User: My target is a single-stranded DNA-binding protein, and my binder is a nanobody. Where do they meet?

Target sequence: MQQIPVDTNGATLMVATPPQPKYSNPKTQERAADRGTGELLSTLDVLFVKDGNAEVVRVAVAESAISGELPMGAPVALTGLIARPWENEFNGQKRHGISFRAVAVMAVDAGGSKNIKAA

Starting nanobody: QVQLVESGGGVVQPGRSLRLSCAASGFTSPIIIMGWYRQAPGKQRELVARIIILVGETNYADSVKGRFTISRDNSKNTMYLQMNSLKPEDTAVYYCAARALIRGTLSYPHWGQGTQVTVSS

Reply: The site is a largely hydrophobic stretch of target strands and nearby loops. Every structure and binding change here comes from computational prediction, not measurement. Numbering runs sequentially along each chain, without an antibody scheme.

In the nanobody's first binding loop, CDR1, P30 rests on target M72 and I32 on target L47. In CDR2, I52, L54 and V55 lie against target V49, M72 and M14 respectively, while R50 hydrogen-bonds to the backbone of target G52. In CDR3, L101 meets target A16 and V56, and L106 covers target A54, E55 and V56.

User: Summarise what the nanobody substitution L106H does to binding.

Reply: Predicted binding is greatly reduced relative to the parent, meaning the best design so far. The leucine lies across target A54, E55 and V56, whereas the histidine candidate has no reliable pose. A polar ring probably suits this patch less well than an aliphatic side chain.

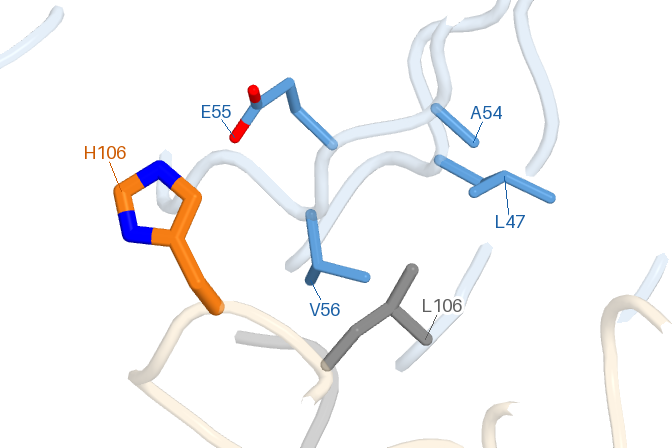
L106H beside target L47, A54, E55 and V56, with the old side chain gray, the new one orange and target residues blue. Each close-up shows one of several predicted models, with close polar atoms joined by dashes; a bond that most other predictions lack is treated as absent in the text.

User: Would R103D bind more weakly than the parent, or more strongly?

Reply: More weakly, the prediction says. In CDR3, R103 grazes target R58, so an acid might seem a natural partner. However, the candidate cannot be placed with confidence, and the contacts do not explain the loss.

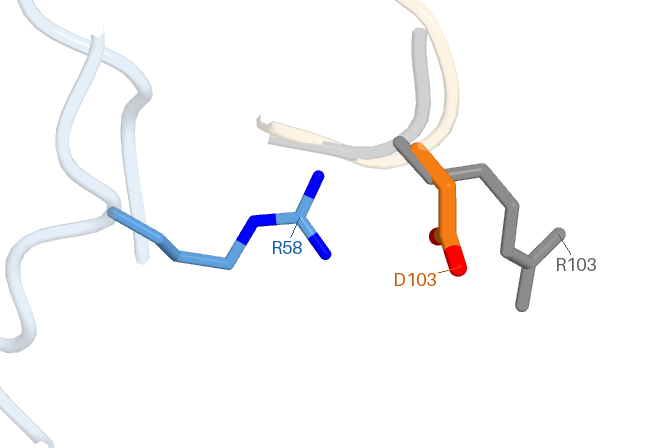
R103D beside target R58.

User: With G104R, would the nanobody hold the target more firmly?

Reply: No, less firmly in the model. This CDR3 glycine lightly touches target D45, V56, V57 and R58, and with arginine the pose becomes uncertain. There may be little room for a side chain here.

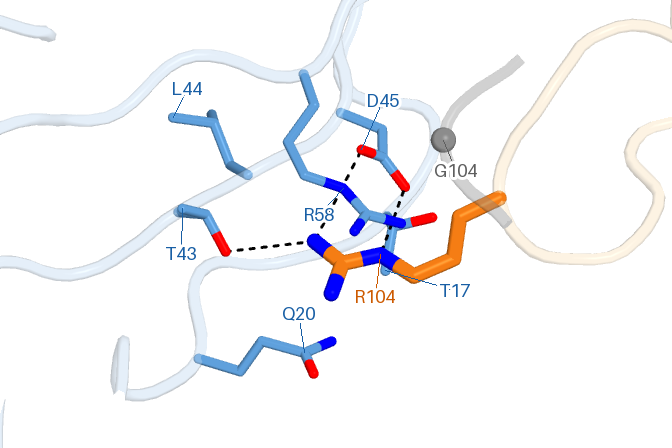
G104R among target T17, Q20, T43, L44, D45 and R58.

User: Does G104S retain less affinity than the parent?

Reply: Yes, it is predicted to retain less. The glycine's close approach to target D45 and R58 again gives way to an unresolved pose. Since even small serine is unfavorable, the loop may depend on glycine's compactness or backbone freedom.

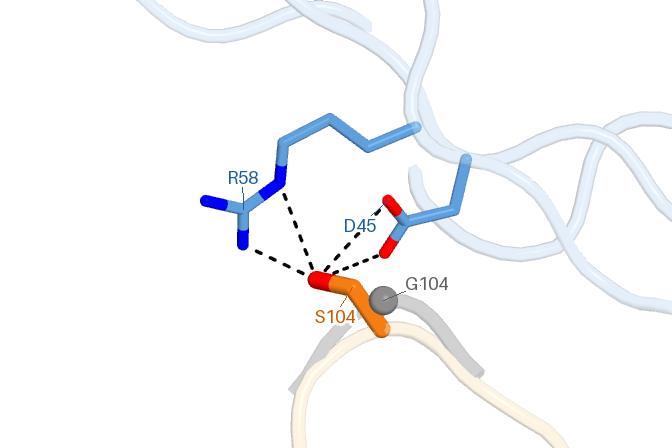
G104S beside target D45 and R58.

User: True or false: E57K makes the nanobody a weaker binder.

Reply: True, computed binding weakens. In CDR2, E57 only brushes target V49, and the lysine candidate yields no dependable contacts. Reversing the charge still leaves a charged group beside a hydrophobic residue, though that does not explain why lysine fares worse.

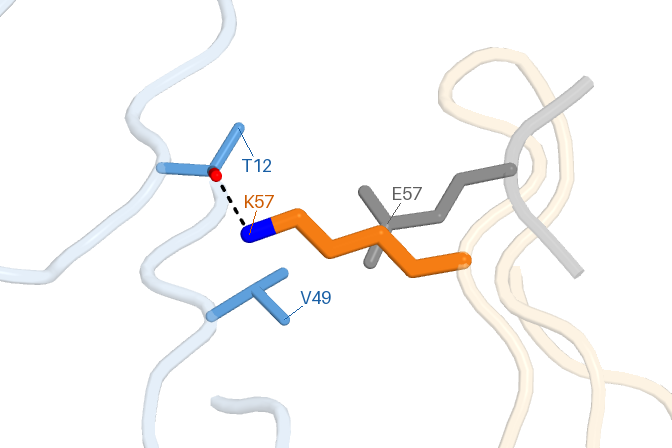
E57K beside target T12 and V49.

User: Sort R103S into one of three bins: stronger binder, weaker binder or no change.

Reply: Weaker binder, as modelled. The arginine's marginal contact with target R58 is replaced by an uncertain pose. Both serine and aspartate remove a like-charge pairing, so relieving that repulsion seems insufficient to help.

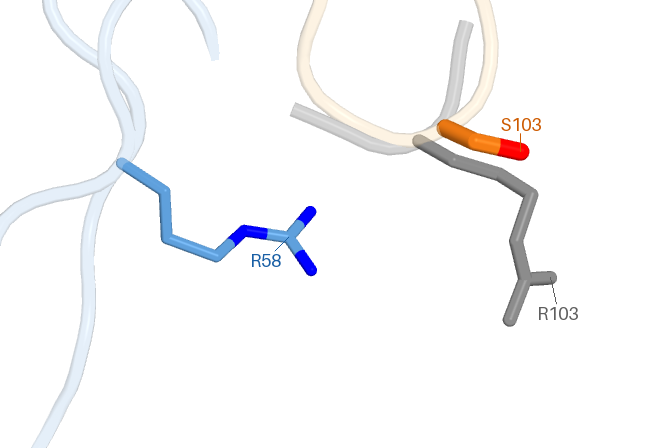
R103S beside target R58.

User: What is the binding consequence of T105F?

Reply: Predicted binding is essentially unaltered, so the parent stays. Threonine and phenylalanine both just skim target V56 from CDR3, and the larger ring finds no additional packing.

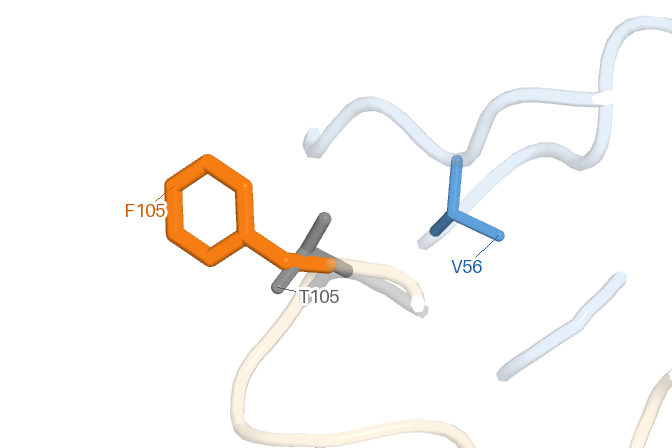
T105F beside target V56.

User: Would T105E with L106V bind more weakly or more strongly?

Reply: Much more weakly, by prediction. The parent's T105 skims target V56 and its L106 covers target A54 through V56, but this candidate has no trustworthy pose. Shortening the leucine could cost packing, and the new acid could repel target E55, but their effects cannot be separated.

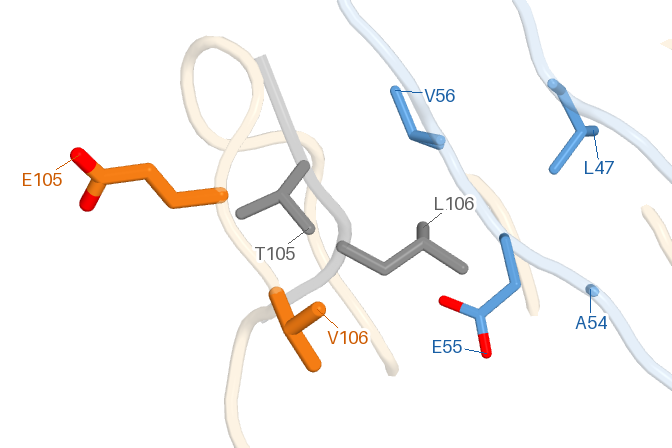
T105E and L106V, laid onto the parent's pose, with target L47, A54, E55 and V56.

User: Would T105I give a firmer hold on the target?

Reply: No, a looser hold is expected. Threonine makes only glancing contact with target V56, and the isoleucine candidate cannot be positioned reliably. Phenylalanine is tolerated here, so neither size nor hydrophobicity alone explains the result.

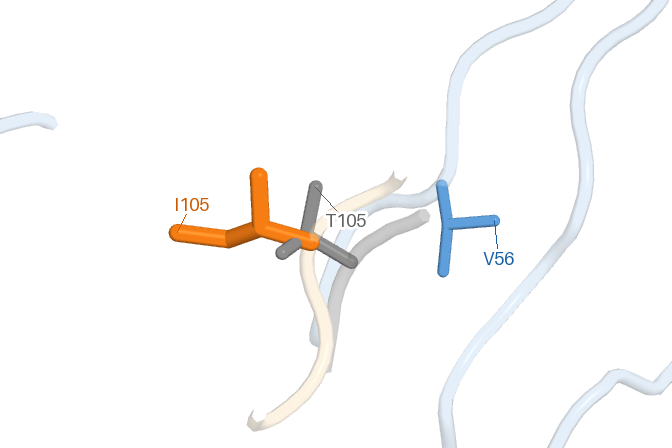
T105I beside target V56.

User: Does the candidate with I52V and G104N retain less affinity?

Reply: Yes, far less predicted affinity. In the parent, I52 presses against target V49 and G104 lies near target D45, while the candidate's placement is unclear. Losing glycine is unfavorable in the other candidates at 104, and trimming the isoleucine may add to the cost, although its share is not isolated.

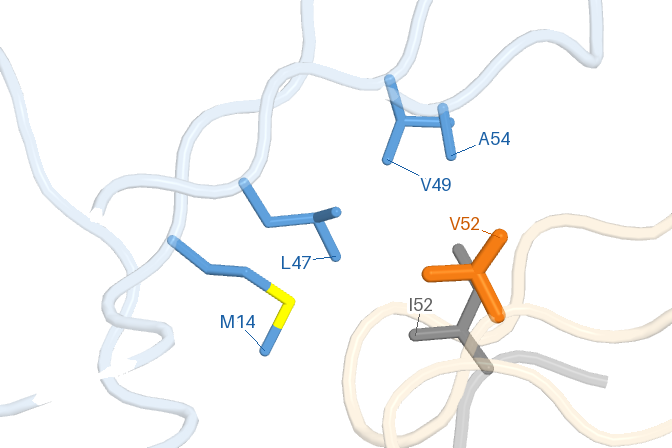
I52V among target M14, L47, V49 and A54.

User: True or false: T105R weakens binding.

Reply: False, predicted binding strengthens, and this candidate becomes the parent. Arginine skims target V56 just as threonine does, so the contacts do not explain the gain. A longer-range electrostatic effect is possible, but no salt bridge appears.

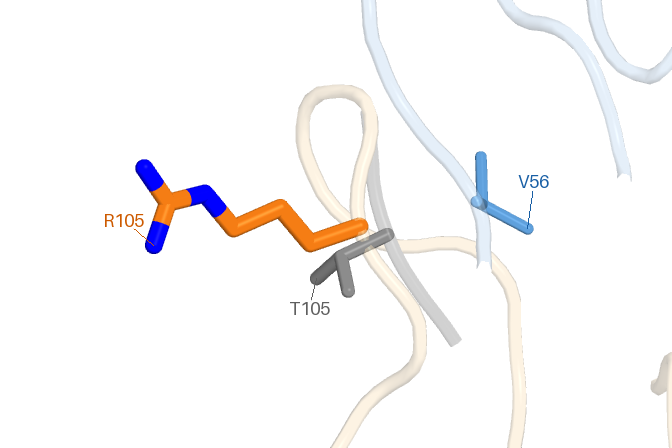
T105R beside target V56.

User: Where does P30S with L106G belong: stronger, weaker or no change?

Reply: Weaker, by a large computed margin. The parent's P30 rests on target M72 and its L106 on target A54 through V56, and without them no convincing pose emerges. Both substitutions remove nonpolar surface and may loosen their loops, so either could contribute.

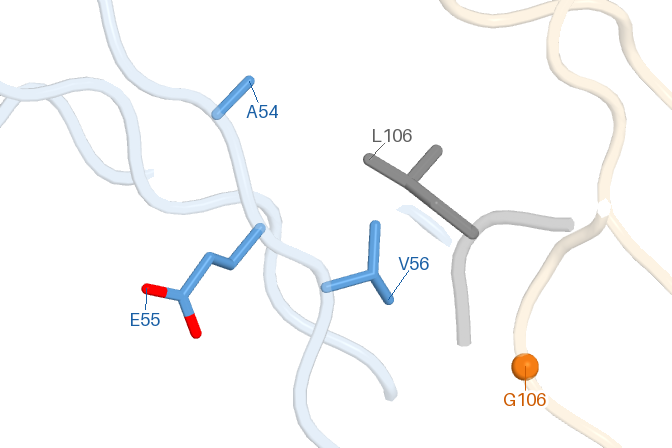
L106G, laid onto the parent's pose, with target A54, E55 and V56.

User: Summarise the effect of L101T together with R105F.

Reply: Reduced binding is predicted. Nanobody L101 packs against target A16 and V56, whereas threonine keeps only V56. Position 105 still grazes target V56 but gives up the favorable arginine. Both losses plausibly matter.

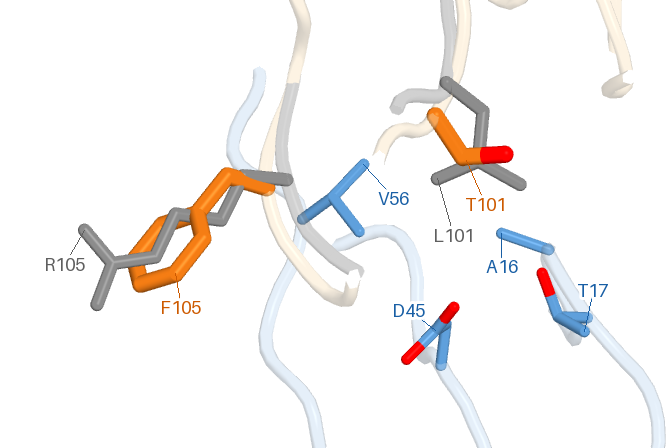
L101T and R105F with target A16, T17, D45 and V56.

User: Would R103G with Y108P be weaker than the parent, or stronger?

Reply: Probably neither: modelled binding is roughly equal, and the pair is not kept. Position 103 still brushes target R58, and position 108 in CDR3 has no persistent target contact either way. Arginine at 103 thus seems dispensable in this setting, though glycine, P108 or the inherited R105 could account for the tolerance.

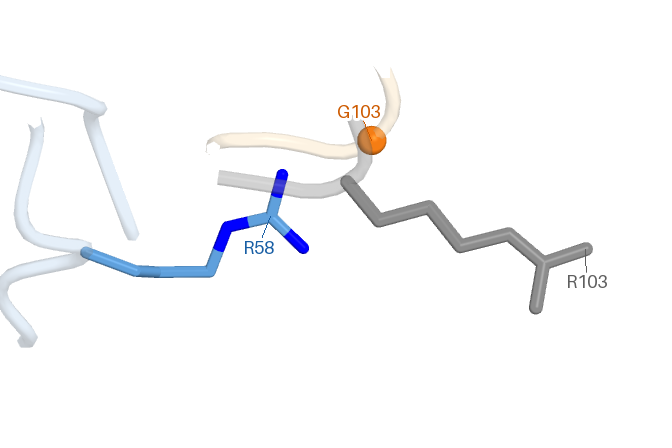
R103G beside target R58.

User: With V55A and E57M, would the nanobody hold on more firmly?

Reply: Yes, more firmly in the prediction, and both join R105 in the parent. Valine at 55 packs against target M14, while alanine only brushes M14 and L47. Methionine at 57 settles against target T12 and V49, where glutamate hardly reaches V49, and nanobody L54 gains packing against target A16.

A flexible, nonpolar methionine plausibly suits this surface better than a charge, and the smaller alanine may let CDR2 settle. Neither substitution is tested alone.

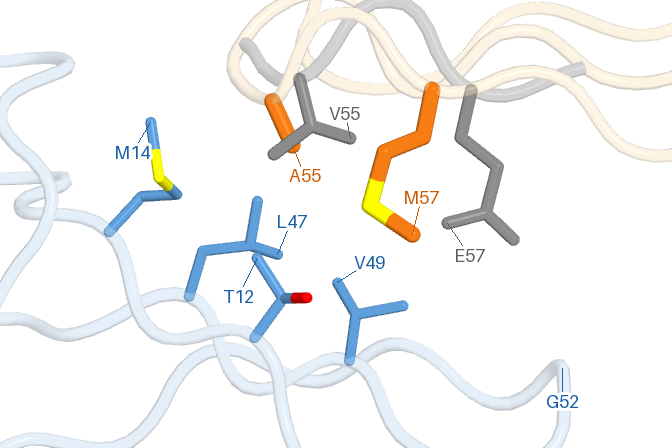
V55A and E57M with target T12, M14, L47, V49 and G52.

User: Does I102G retain less affinity than this parent?

Reply: No, it holds more predicted affinity and is carried forward. The CDR3 isoleucine has no steady contact, whereas glycine lightly touches target D45. Nearby, nanobody G104 gains a backbone hydrogen bond to D45, suggesting that added flexibility lets the loop fit more closely. Nanobody R103 also comes close to target R58, a like-charge approach that is apparently tolerated.

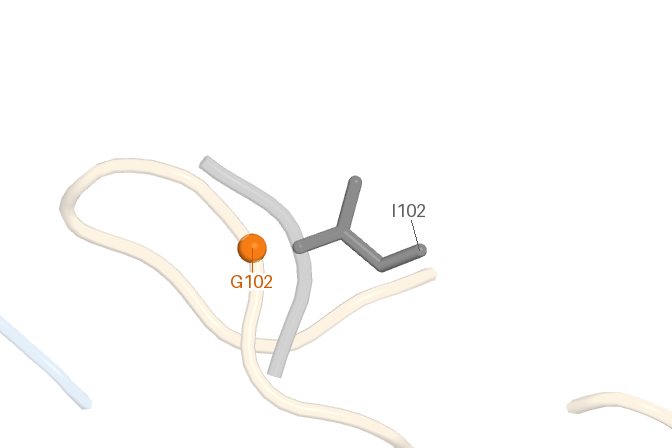
I102G, with no target residue close enough to be drawn.

User: True or false: I32L with I52L makes a weaker binder.

Reply: True, it is computed to be weaker, so the parent stays. The pose shifts, with position 32 moving from target L47 to M14 and position 52 from target V49 to L47. Nanobody I33 and L106 gain packing against target L47, and A55 against target M14. However, nanobody R50 loses its hydrogen bond to target G52, and L54 loses target A16 and L47. Leucine and isoleucine are the same size, so branching at one or both positions probably helps set the alignment.

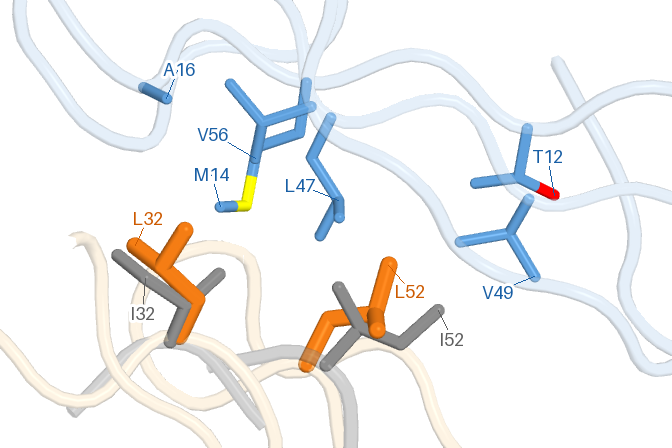
I32L and I52L, with the parent laid onto the new pose, among target T12, M14, A16, L47, V49 and V56.

User: Which candidate ranks best overall?

Reply: The one carrying V55A, E57M, I102G and T105R. Its predicted binding is far better than the starting nanobody's, and its interface is modelled with confidence.

Its sequence is: QVQLVESGGGVVQPGRSLRLSCAASGFTSPIIIMGWYRQAPGKQRELVARIIILAGMTNYADSVKGRFTISRDNSKNTMYLQMNSLKPEDTAVYYCAARALGRGRLSYPHWGQGTQVTVSS

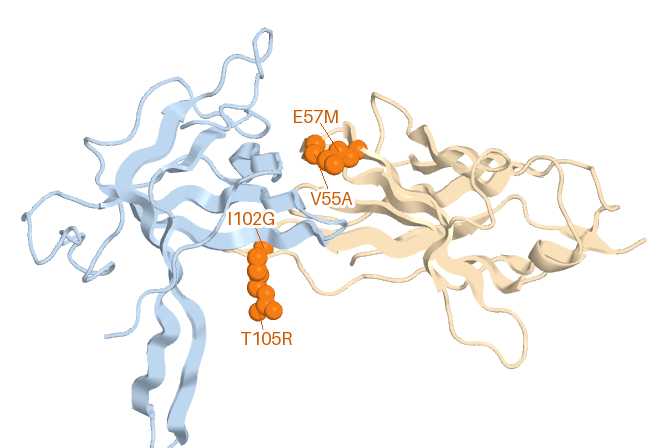
The whole final complex, with the target pale blue, the nanobody pale orange and side chains that differ from the start as orange spheres.

User: What does this target want from a binder?

Reply: The predictions favor well-fitted nonpolar side chains across the site. In CDR1 and CDR2, that means P30 on target M72, I32 on target L47, I52 on target V49, and L54 among target M14, A16, L47, M72 and G73. Nanobody M57, paired with a small A55, extends the packing to target T12 and V49, while R50 hydrogen-bonds to the backbone of target G52.

In CDR3, they favor leucines at 101 and 106 around target V56, glycines at 102 and 104 with a backbone hydrogen bond from 104 to target D45, and arginine at 105 for reasons the contacts leave open.

They argue most strongly against replacing nanobody L106, since every candidate that does so fares far worse. They also disfavor a side chain at 104, lysine at 57, aspartate or serine at 103, isoleucine at 105, and swapping both I32 and I52 for leucine.